# Fitting a helical minibinder to a MarR family regulator

The site on this MarR family transcriptional regulator from Actinomycetes poses a problem of mixed chemistry. Aromatic and aliphatic side chains share a mostly helical surface with hydroxyl groups and charges. A binder has to cover the greasy parts while repaying any polar group that it takes away from water.

Target sequence: MSATSGTNRSTEASDTGPLTVSNVMLLDTLWASMVSLYADLTSAAAAHGLTYSQAKALNVLRQGPAPMRALAGTLRCDASNMTGIIDRLEARGLVYREPSPTDRRVKNVVLSEDGAAAVSSIRDGMHGTHQALDSLSDAERTTLEGLLSRLFVTKDDRA

Starting minibinder, 75 residues: MSAYELAMDILDFLGINPNKKEKRRLRRLLGSPGRKKTAEDLLSALRDFAKNRPEVTDSEMRFMRTATLKIFAQQ

The two are predicted to dock like this:
């Protein structure tokens, strides 16, 4: 017996796929995954004496030198907060500043060799994330990569 | 890593920028010397912050709670 509220009359008529997963359910799942990734990165960064924001800045710098203003934009923080993050990273020898070759009024932040090693180690230390991803089949991995790429579109955001 | 720094990181992740007064209050609640702050201390401070920010959504409050609990459970 179709449950009187069965899927037969609304699912197909509304183009809703089988095993209907609503946007509310998807948003809840995305929030939960964000929490898990955030907690894992925060814990891995803490093992190196770094905050989440500091680790996030190092991760962005993996792509190459970046002006302070671009870092602030990417990390969605104000200039004074970004300066504090970079000052602490510089004090640890993980980044350094240099004038931009194209505009000396612009300071580029550059990942040091120690900084590159630190962010690599932090990423490797996200054990919960790695364990969860390792549980996926090859087909699931291919599907997940395709979906995440379509929805959120940069390899740099994977970190 | 201090509980104050963790609170600031959580708010930053959510795109929530405390003003000077709010930062001072969070620092008073979480940055004082003395006993090590617990997950409950952090959650209490974040709830206090959110009382004055009606635009903080239920989803954001849930993030704060769950992230805090997960981080303290890992360490």
């Amino acid at each position: 017996m179709s449950a009187t509220s069965g899927t037969n009359r609304s699912t197909e008529a509304s183009d809703t796929g089988p095993l209907t997963v609503s946007n509310v359910m998807l948003l809840d799942t995305l929030w939960a995954s964000m929490v898990s990734l955030y907690a894992d990165l925060t814990s891995a960064a803490a093992a190196h004496g770094l905050t989440y924001s500091q680790a996030k800045a190092l991760n962005v710098l993996r792509q190459g030198p970046a002006p302070m203003r671009a870092l602030a934009g990417t990390l969605r923080c104000d200039a004074s907060n970004m300066t504090g993050i970079i000052d602490r990273l510089e004090a640890r020898g993980l980044v350094y500043r240099e004038p931009s070759p194209t505009d000396r009024r612009v300071k580029n932040v550059v990942l040091s060799e120690d900084g590159a090693a630190a962010v690599s180690s932090i990423r490797d230390g996200m054990h919960g994330t790695h364990q969860a991803l390792d549980s996926l089949s090859d087909a699931e991995r291919t599907t997940l990569e395709g979906l995440l790429s379509r929805l959120f579109v940069t390899k740099d955001d994977r970190a | 890593m201090s509980a104050y720094e963790l609170a600031m990181d959580i708010l930053d992740f959510l795109g929530i920028n405390p003003n000077k007064k709010e930062k001072r209050r969070l620092r008073r609640l979480l940055g004082s010397p003395g006993r090590k702050k617990t997950a409950e201390d952090l959650l209490s401070a974040l709830r206090d912050f959110a009382k004055n920010r009606p635009e903080v959504t239920d989803s954001e409050m849930r993030f704060m709670r769950t992230a805090t609990l997960k981080i303290f459970a890992q360490q």

All structures and outcomes here are computed, so each change in binding is a prediction and not a measurement.

In the starting model, the binder uses mainly helices 1 and 4. Its Ile10, Phe13, Leu14, Phe63, Ala67 and Ile71 form a nonpolar face against a patch that includes target Trp31, Met34, Val35 and Tyr38. Nearby, binder Asp9 and Asp12 hydrogen-bond to target Ser53. Each variant is made from the parent, meaning the best design so far, and is compared with it.

## The N-terminal end and helix 4

What happens when M1I, at the binder's N-terminus, is combined with F63L in helix 4? The variant ranks lower, and the parent stays. In the parent, binder Met1 rests against target Thr51, and binder Phe63 lies against target Trp31, Val35 and Tyr38. The variant cannot be placed reliably, so its contacts are unknown. Leucine may cover that patch less well than a flat ring, but either substitution could be responsible.

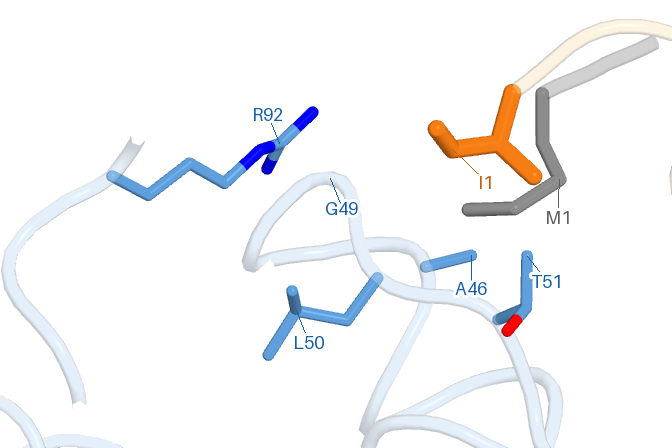
M1I near target Ala46, Gly49, Leu50, Thr51 and Arg92, with the old side chain in gray, the new one in orange and target residues in blue. These views use one predicted model apiece and draw its polar contacts as dashes; some don't hold up in repeat predictions, and the text doesn't count them.

How do M61F and Q74S, both in helix 4, fare together? Predicted binding is essentially unchanged, and neither is kept. Binder position 61 has no lasting contact with the target as methionine or as phenylalanine. Binder Gln74 both touches and hydrogen-bonds to target Ser43; the shorter serine gives up the packing but keeps a hydrogen bond, which may be all this position needs to supply.

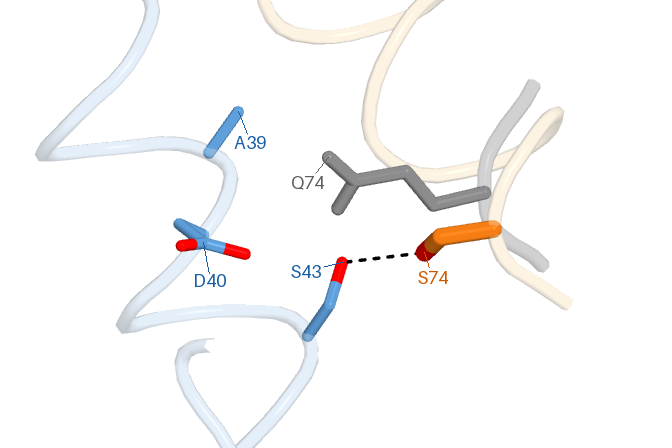
Q74S with target Ala39, Asp40 and Ser43.

What does D9G do in helix 1? The modelled interaction gets much stronger, and this variant becomes the parent. Binder Asp9 lies against target Tyr52 and hydrogen-bonds to its backbone and to Ser53, whereas Gly9 only grazes target Tyr38 and Tyr52. The gains appear elsewhere: binder Asp12 now leans on target Tyr52 and forms a salt bridge with Lys56, and binder Asn17 hydrogen-bonds to the backbone of target Arg76. Binder Met1 and Gln74 lose their packing against target Thr51 and Ser43, respectively.

Glycine usually costs a helix some stability, but removing the side chain may let this one settle into a better position, and it may avoid the cost of partly burying a carboxylate. A residue can make hydrogen bonds and still be worth replacing.

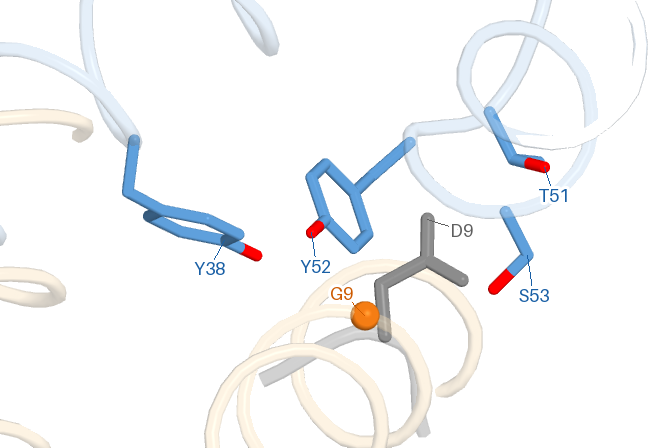
D9G with target Tyr38, Thr51, Tyr52 and Ser53.

## Along the target helix bearing Trp31 and Tyr38

What follows from adding a hydroxyl to a helix 4 ring with F63Y? The calculation strongly disfavors it. In the current parent, binder Phe63 nestles among target Trp31, Met34, Val35 and Tyr38, while the tyrosine variant yields no dependable arrangement of the complex. A likely reason is that this largely nonpolar pocket offers the hydroxyl neither room nor a good hydrogen-bond partner.

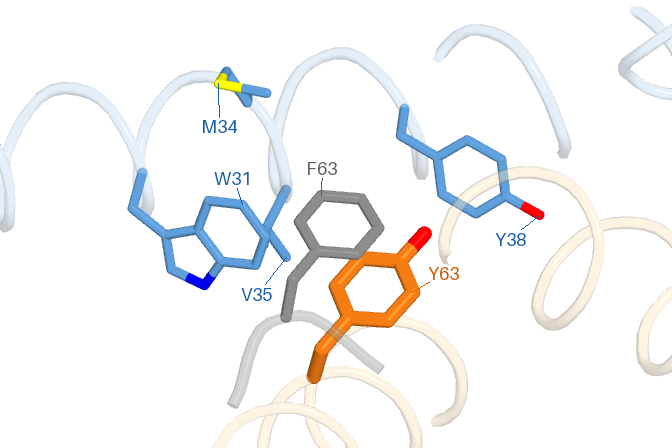
F63Y with target Trp31, Met34, Val35 and Tyr38.

How does S59L, a turn earlier in helix 4, compare with the parent? It ranks far lower. Binder Ser59 touches target Trp31, and Leu59 does too, so the contacts do not explain the drop. Leucine beside tryptophan looks chemically reasonable, but the position may need a small side chain, or serine may help shape this part of the binder's helix.

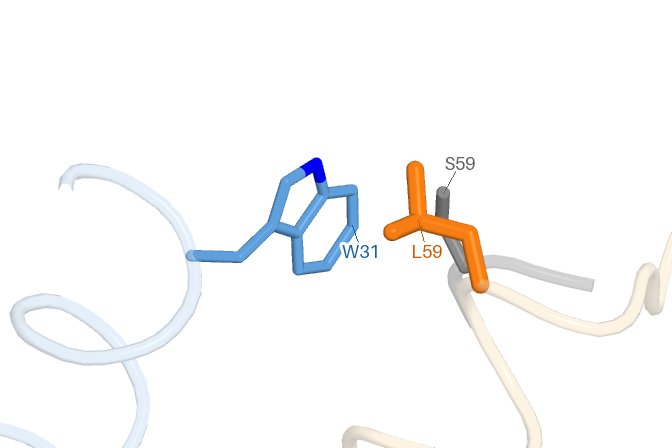
S59L beside target Trp31.

And if helix 4 receives a pair of tyrosines, S59Y and I71Y? This is predicted to diminish binding greatly. The parent's Ser59 meets target Trp31, and its Ile71 sits on target Tyr38 and Ala39; the variant has no trustworthy placement. Large rings could hold the helix away from the target, although the effects of the two substitutions cannot be separated.

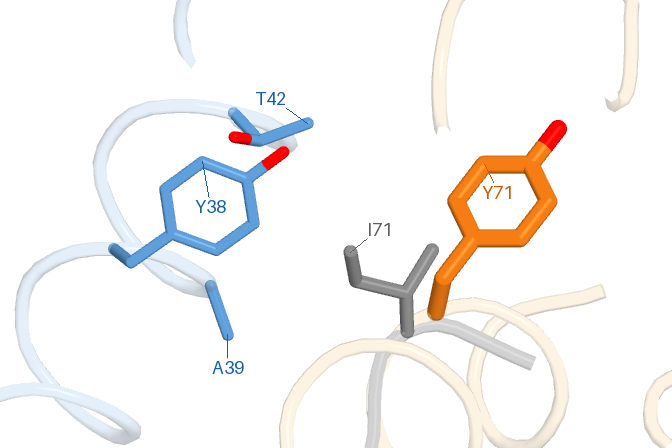
I71Y with target Tyr38, Ala39 and Thr42, the variant superimposed on the parent's pose.

What is the effect of reversing a charge in helix 4 with K70E? The variant ranks about level with the parent, so lysine stays. Binder Lys70 lies along target Ser36 and Ala39, and Glu70 keeps only the Ala39 contact. Neither forms a salt bridge with the target, which may be why the sign of the charge matters little.

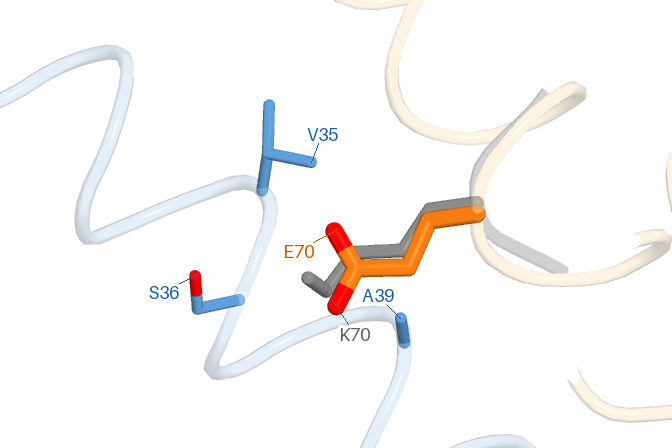
K70E with target Val35, Ser36 and Ala39.

How does the interface respond to F13H in helix 1? The modelled interaction becomes much weaker. Binder Phe13 spans target Met34, Tyr38 and Tyr52, and with histidine there the model finds no convincing way to seat the binder. Histidine is also flat and aromatic, but it is smaller and more polar, suggesting that this spot calls for a broad nonpolar surface.

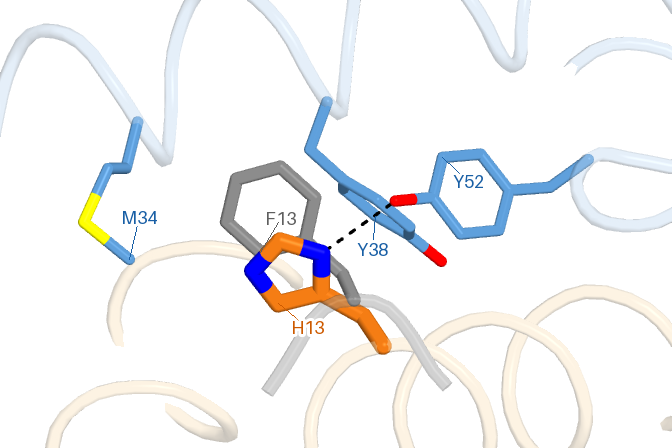
F13H with target Met34, Tyr38 and Tyr52.

What comes of pairing E5D with I10M in helix 1? The pair is predicted to boost binding, and both join Gly9 in the new parent. Binder Asp5 touches target Thr51 just as Glu5 does. Binder Met10, like Ile10, lies against target Tyr38 and makes a backbone hydrogen bond to it. With the partners unchanged, the contacts give no clear reason for the gain. Flexible methionine may mold to the ring better, or the shorter acid may fit more neatly, but neither can be credited alone.

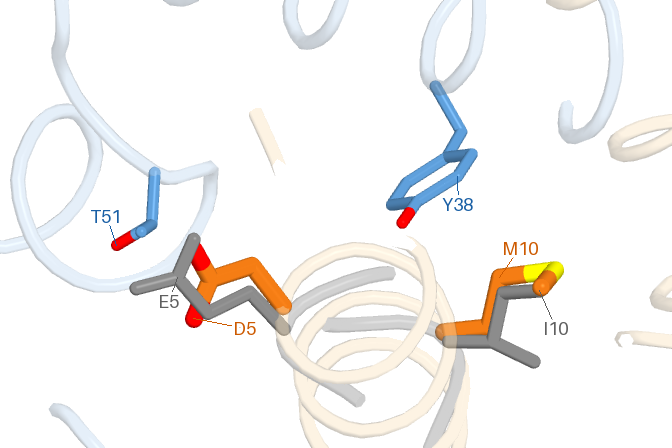
I10M and E5D with target Tyr38 and Thr51.

Where does F63I, which trades a helix 4 ring for a branched chain, place the design? It ranks far below the parent. The contacts of binder Phe63 with target Trp31, Met34, Val35 and Tyr38 give way to a complex too uncertain to interpret. Together with the tyrosine result, and less directly the leucine one, this suggests that the pocket selects for phenylalanine's shape as well as its nonpolar character.

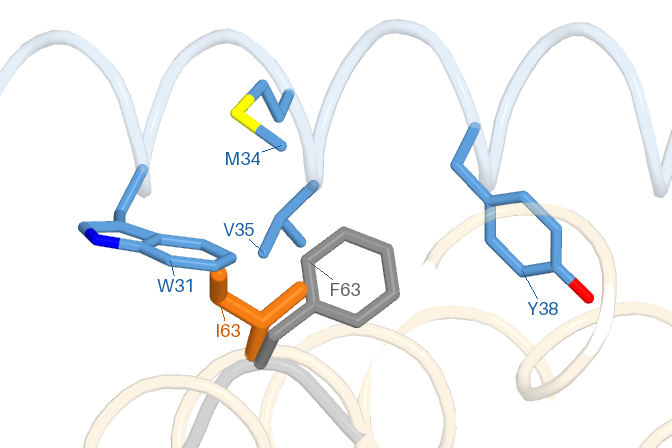
F63I with target Trp31, Met34, Val35 and Tyr38, the variant overlaid on the parent's pose.

What does T66E, about a turn further along helix 4, bring? The calculation favors it, and Glu66 is carried forward in the parent. Both threonine and glutamate rest against target Val35, and no new polar contact appears to account for the gain. Glutamate's methylene groups can preserve the packing while its charge stays in water, and it generally suits a helix better than threonine, so the benefit may come from a steadier helix 4.

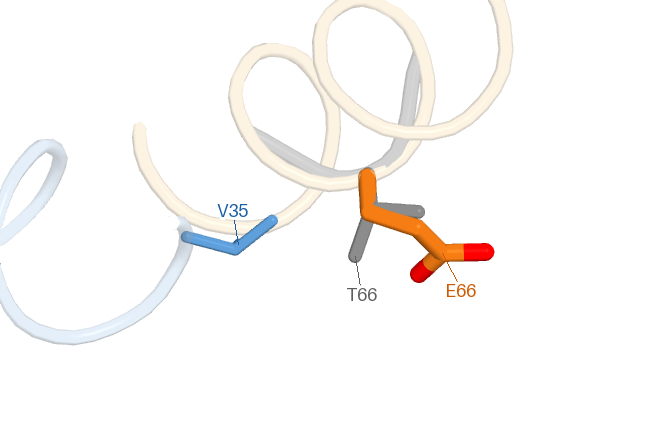
T66E beside target Val35.

## The polar patch at target Ser53 and Lys56

What happens when D12E lengthens an acid in helix 1? The modelled interaction gets weaker. Binder Asp12 touches target Tyr52, hydrogen-bonds to Ser53 and forms a salt bridge with Lys56. Glu12 keeps the Tyr52 contact and the hydrogen bond, and also presses against Ser53, but the salt bridge is gone. So is a hydrogen bond that the parent makes from binder Lys23 to target Asn81. The charge is the same, so the extra methylene probably puts it in a less useful place.

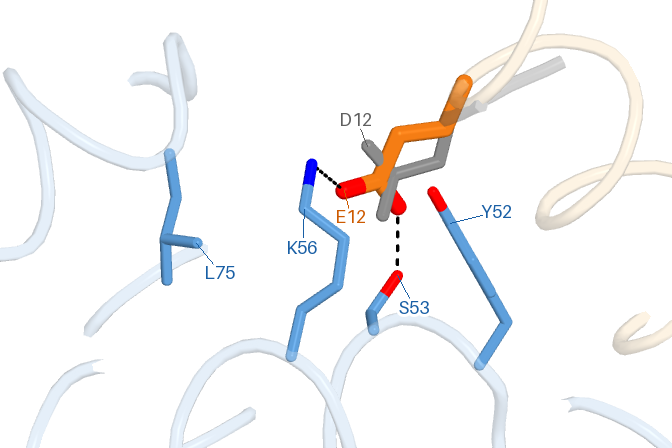
D12E with target Tyr52, Ser53, Lys56 and Leu75.

What about a ring at the same position, D12Y? This substitution is predicted to diminish binding sharply, and Asp12 stays. Binder Tyr12 reaches target Cys77 and Asn81, hydrogen-bonding to the latter, but abandons aspartate's contacts with target Tyr52, Ser53 and Lys56. The new contacts appear to be a poor exchange, consistent with the milder loss for glutamate, which keeps part of the original network.

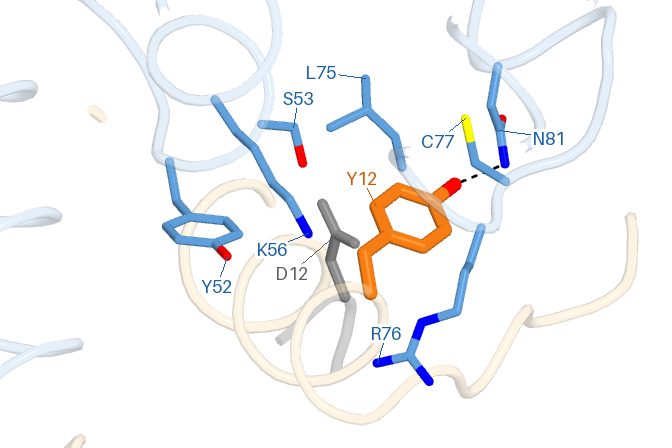
D12Y with target Tyr52, Ser53, Lys56, Leu75, Arg76, Cys77 and Asn81.

## The nonpolar face and the scaffold behind it

How do L6I in helix 1 and I71A in helix 4 perform together? They are heavily disfavored by the calculation. Binder Leu6 only brushes target Tyr38 and Thr42, and Ile6 brushes Tyr38 alone. Binder Ile71 fits against target Tyr38, Ala39 and Thr42, whereas Ala71 makes no persistent contact. Binder Lys70 also shifts from target Ser36 to Val35. Lost packing at position 71 is a plausible cause, though a contribution from L6I cannot be excluded.

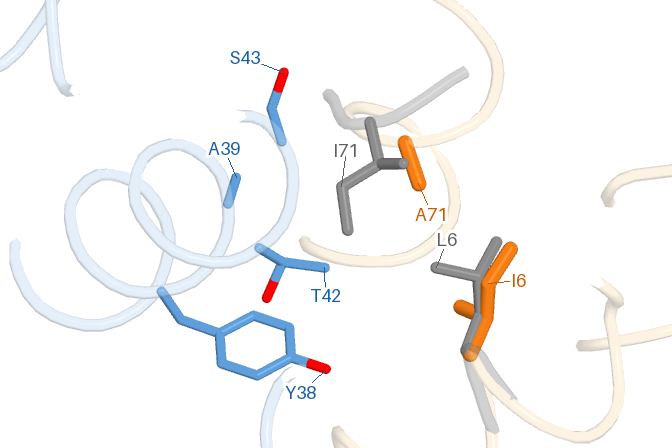
I71A and L6I with target Tyr38, Ala39, Thr42 and Ser43.

What does G34S do in a binder loop? The ranking holds about steady, and the substitution is not adopted. Neither glycine nor serine engages the target consistently, and the loop appears able to accommodate a small side chain.

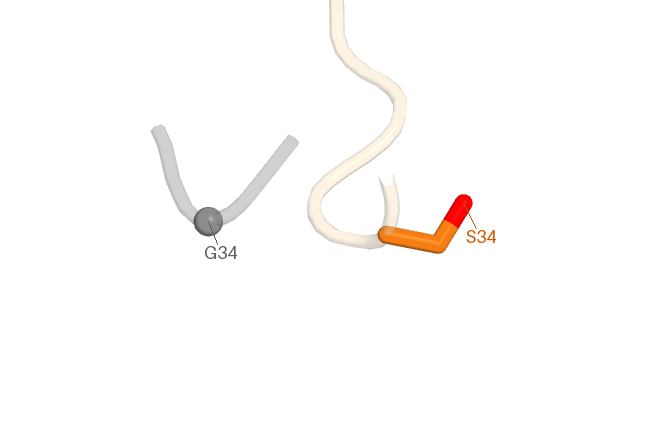
G34S with the parent laid onto the variant's pose and no target residue near enough to draw.

How does L43I in binder helix 3 turn out? The calculation shows no real preference, so leucine remains. Neither isomer has a stable contact with the target, and moving the side chain's branch point seems to have little consequence for the binding face.

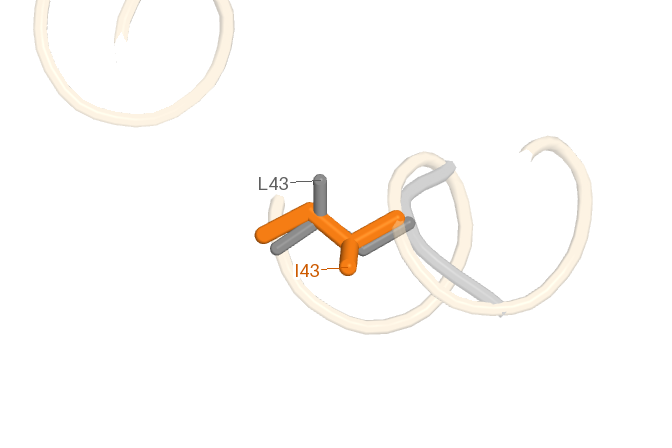
L43I, with no target residue within drawing range.

What results from F13I in helix 1? The variant ranks much lower than the parent. Binder Ile13 still meets target Met34 and Tyr38 but lacks phenylalanine's contact with Tyr52. Binder Met1 gains a contact with target Thr42, and binder Leu6 a backbone hydrogen bond to target Tyr38, yet these do not compensate. Histidine offers a ring and isoleucine offers nonpolar bulk; the position seems to need both properties in one side chain.

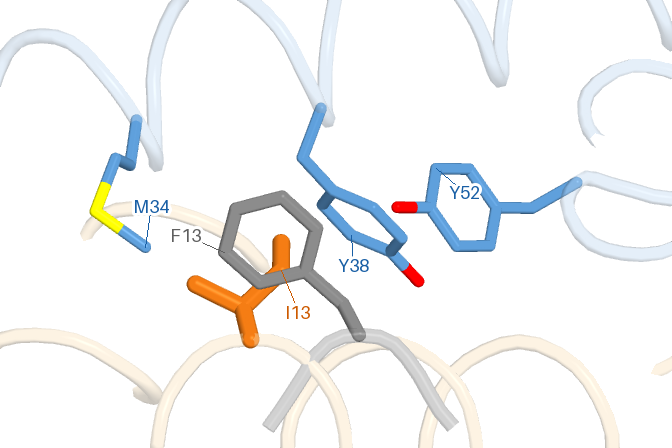
F13I with target Met34, Tyr38 and Tyr52.

What happens when S44D adds a charge to binder helix 3? The modelled interaction stays about as strong, and the parent is retained. Neither serine nor aspartate is in steady contact with the target, so the added charge presumably has little to attract or repel across the interface.

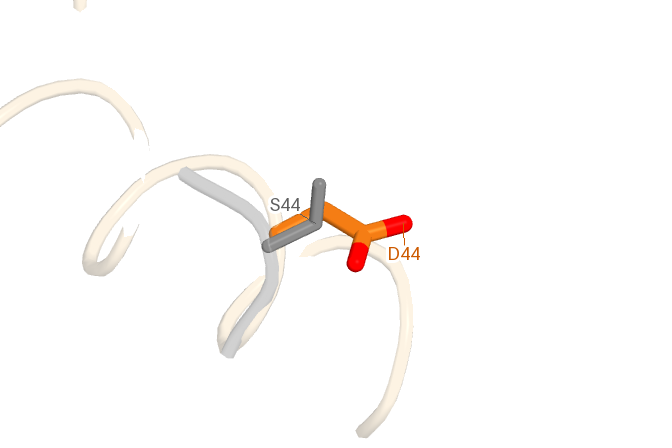
S44D, with no target residue close enough to show.

## The interface as a whole

The best design carries E5D, D9G, I10M and T66E. It ranks far higher than the starting design, and its interface is predicted with confidence.

Final sequence: MSAYDLAMGMLDFLGINPNKKEKRRLRRLLGSPGRKKTAEDLLSALRDFAKNRPEVTDSEMRFMREATLKIFAQQ

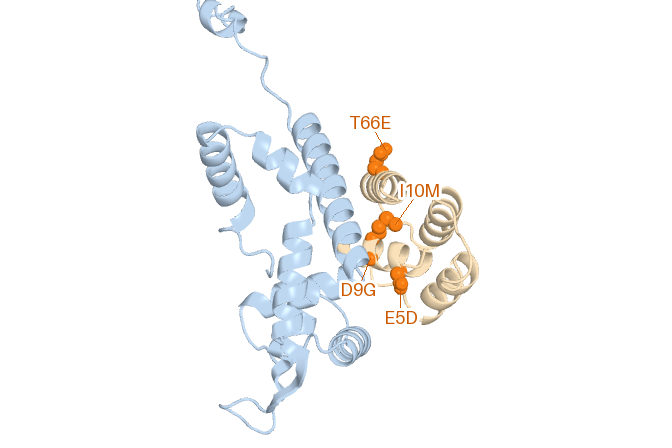
The final complex, with the target in pale blue, the binder in pale orange and the side chains that differ from the start as orange spheres.

The predictions favor a nonpolar center built on binder Phe13, across target Met34, Tyr38 and Tyr52, and binder Phe63, among target Trp31, Met34, Val35 and Tyr38. At both positions, the more polar ring and the branched aliphatic chain tried alone are strongly disfavored. Binder Ile71 extends this surface and is probably worth keeping, although its larger and smaller replacements are tested only alongside other substitutions.

At the polar patch, the predictions favor a short acid at binder position 12, placed to meet target Ser53 and Lys56, with glycine in place of aspartate at position 9. They also favor binder Glu66 beside target Val35, and binder Asp5 and Met10 taken as a pair.

The substitutions tried at binder positions 34, 43, 44 and 70, and at 61 and 74 together, make little predicted difference. The changes to avoid, by these calculations, are replacing either central phenylalanine, enlarging binder Asp12, and adding bulk at binder Ser59 beside target Trp31.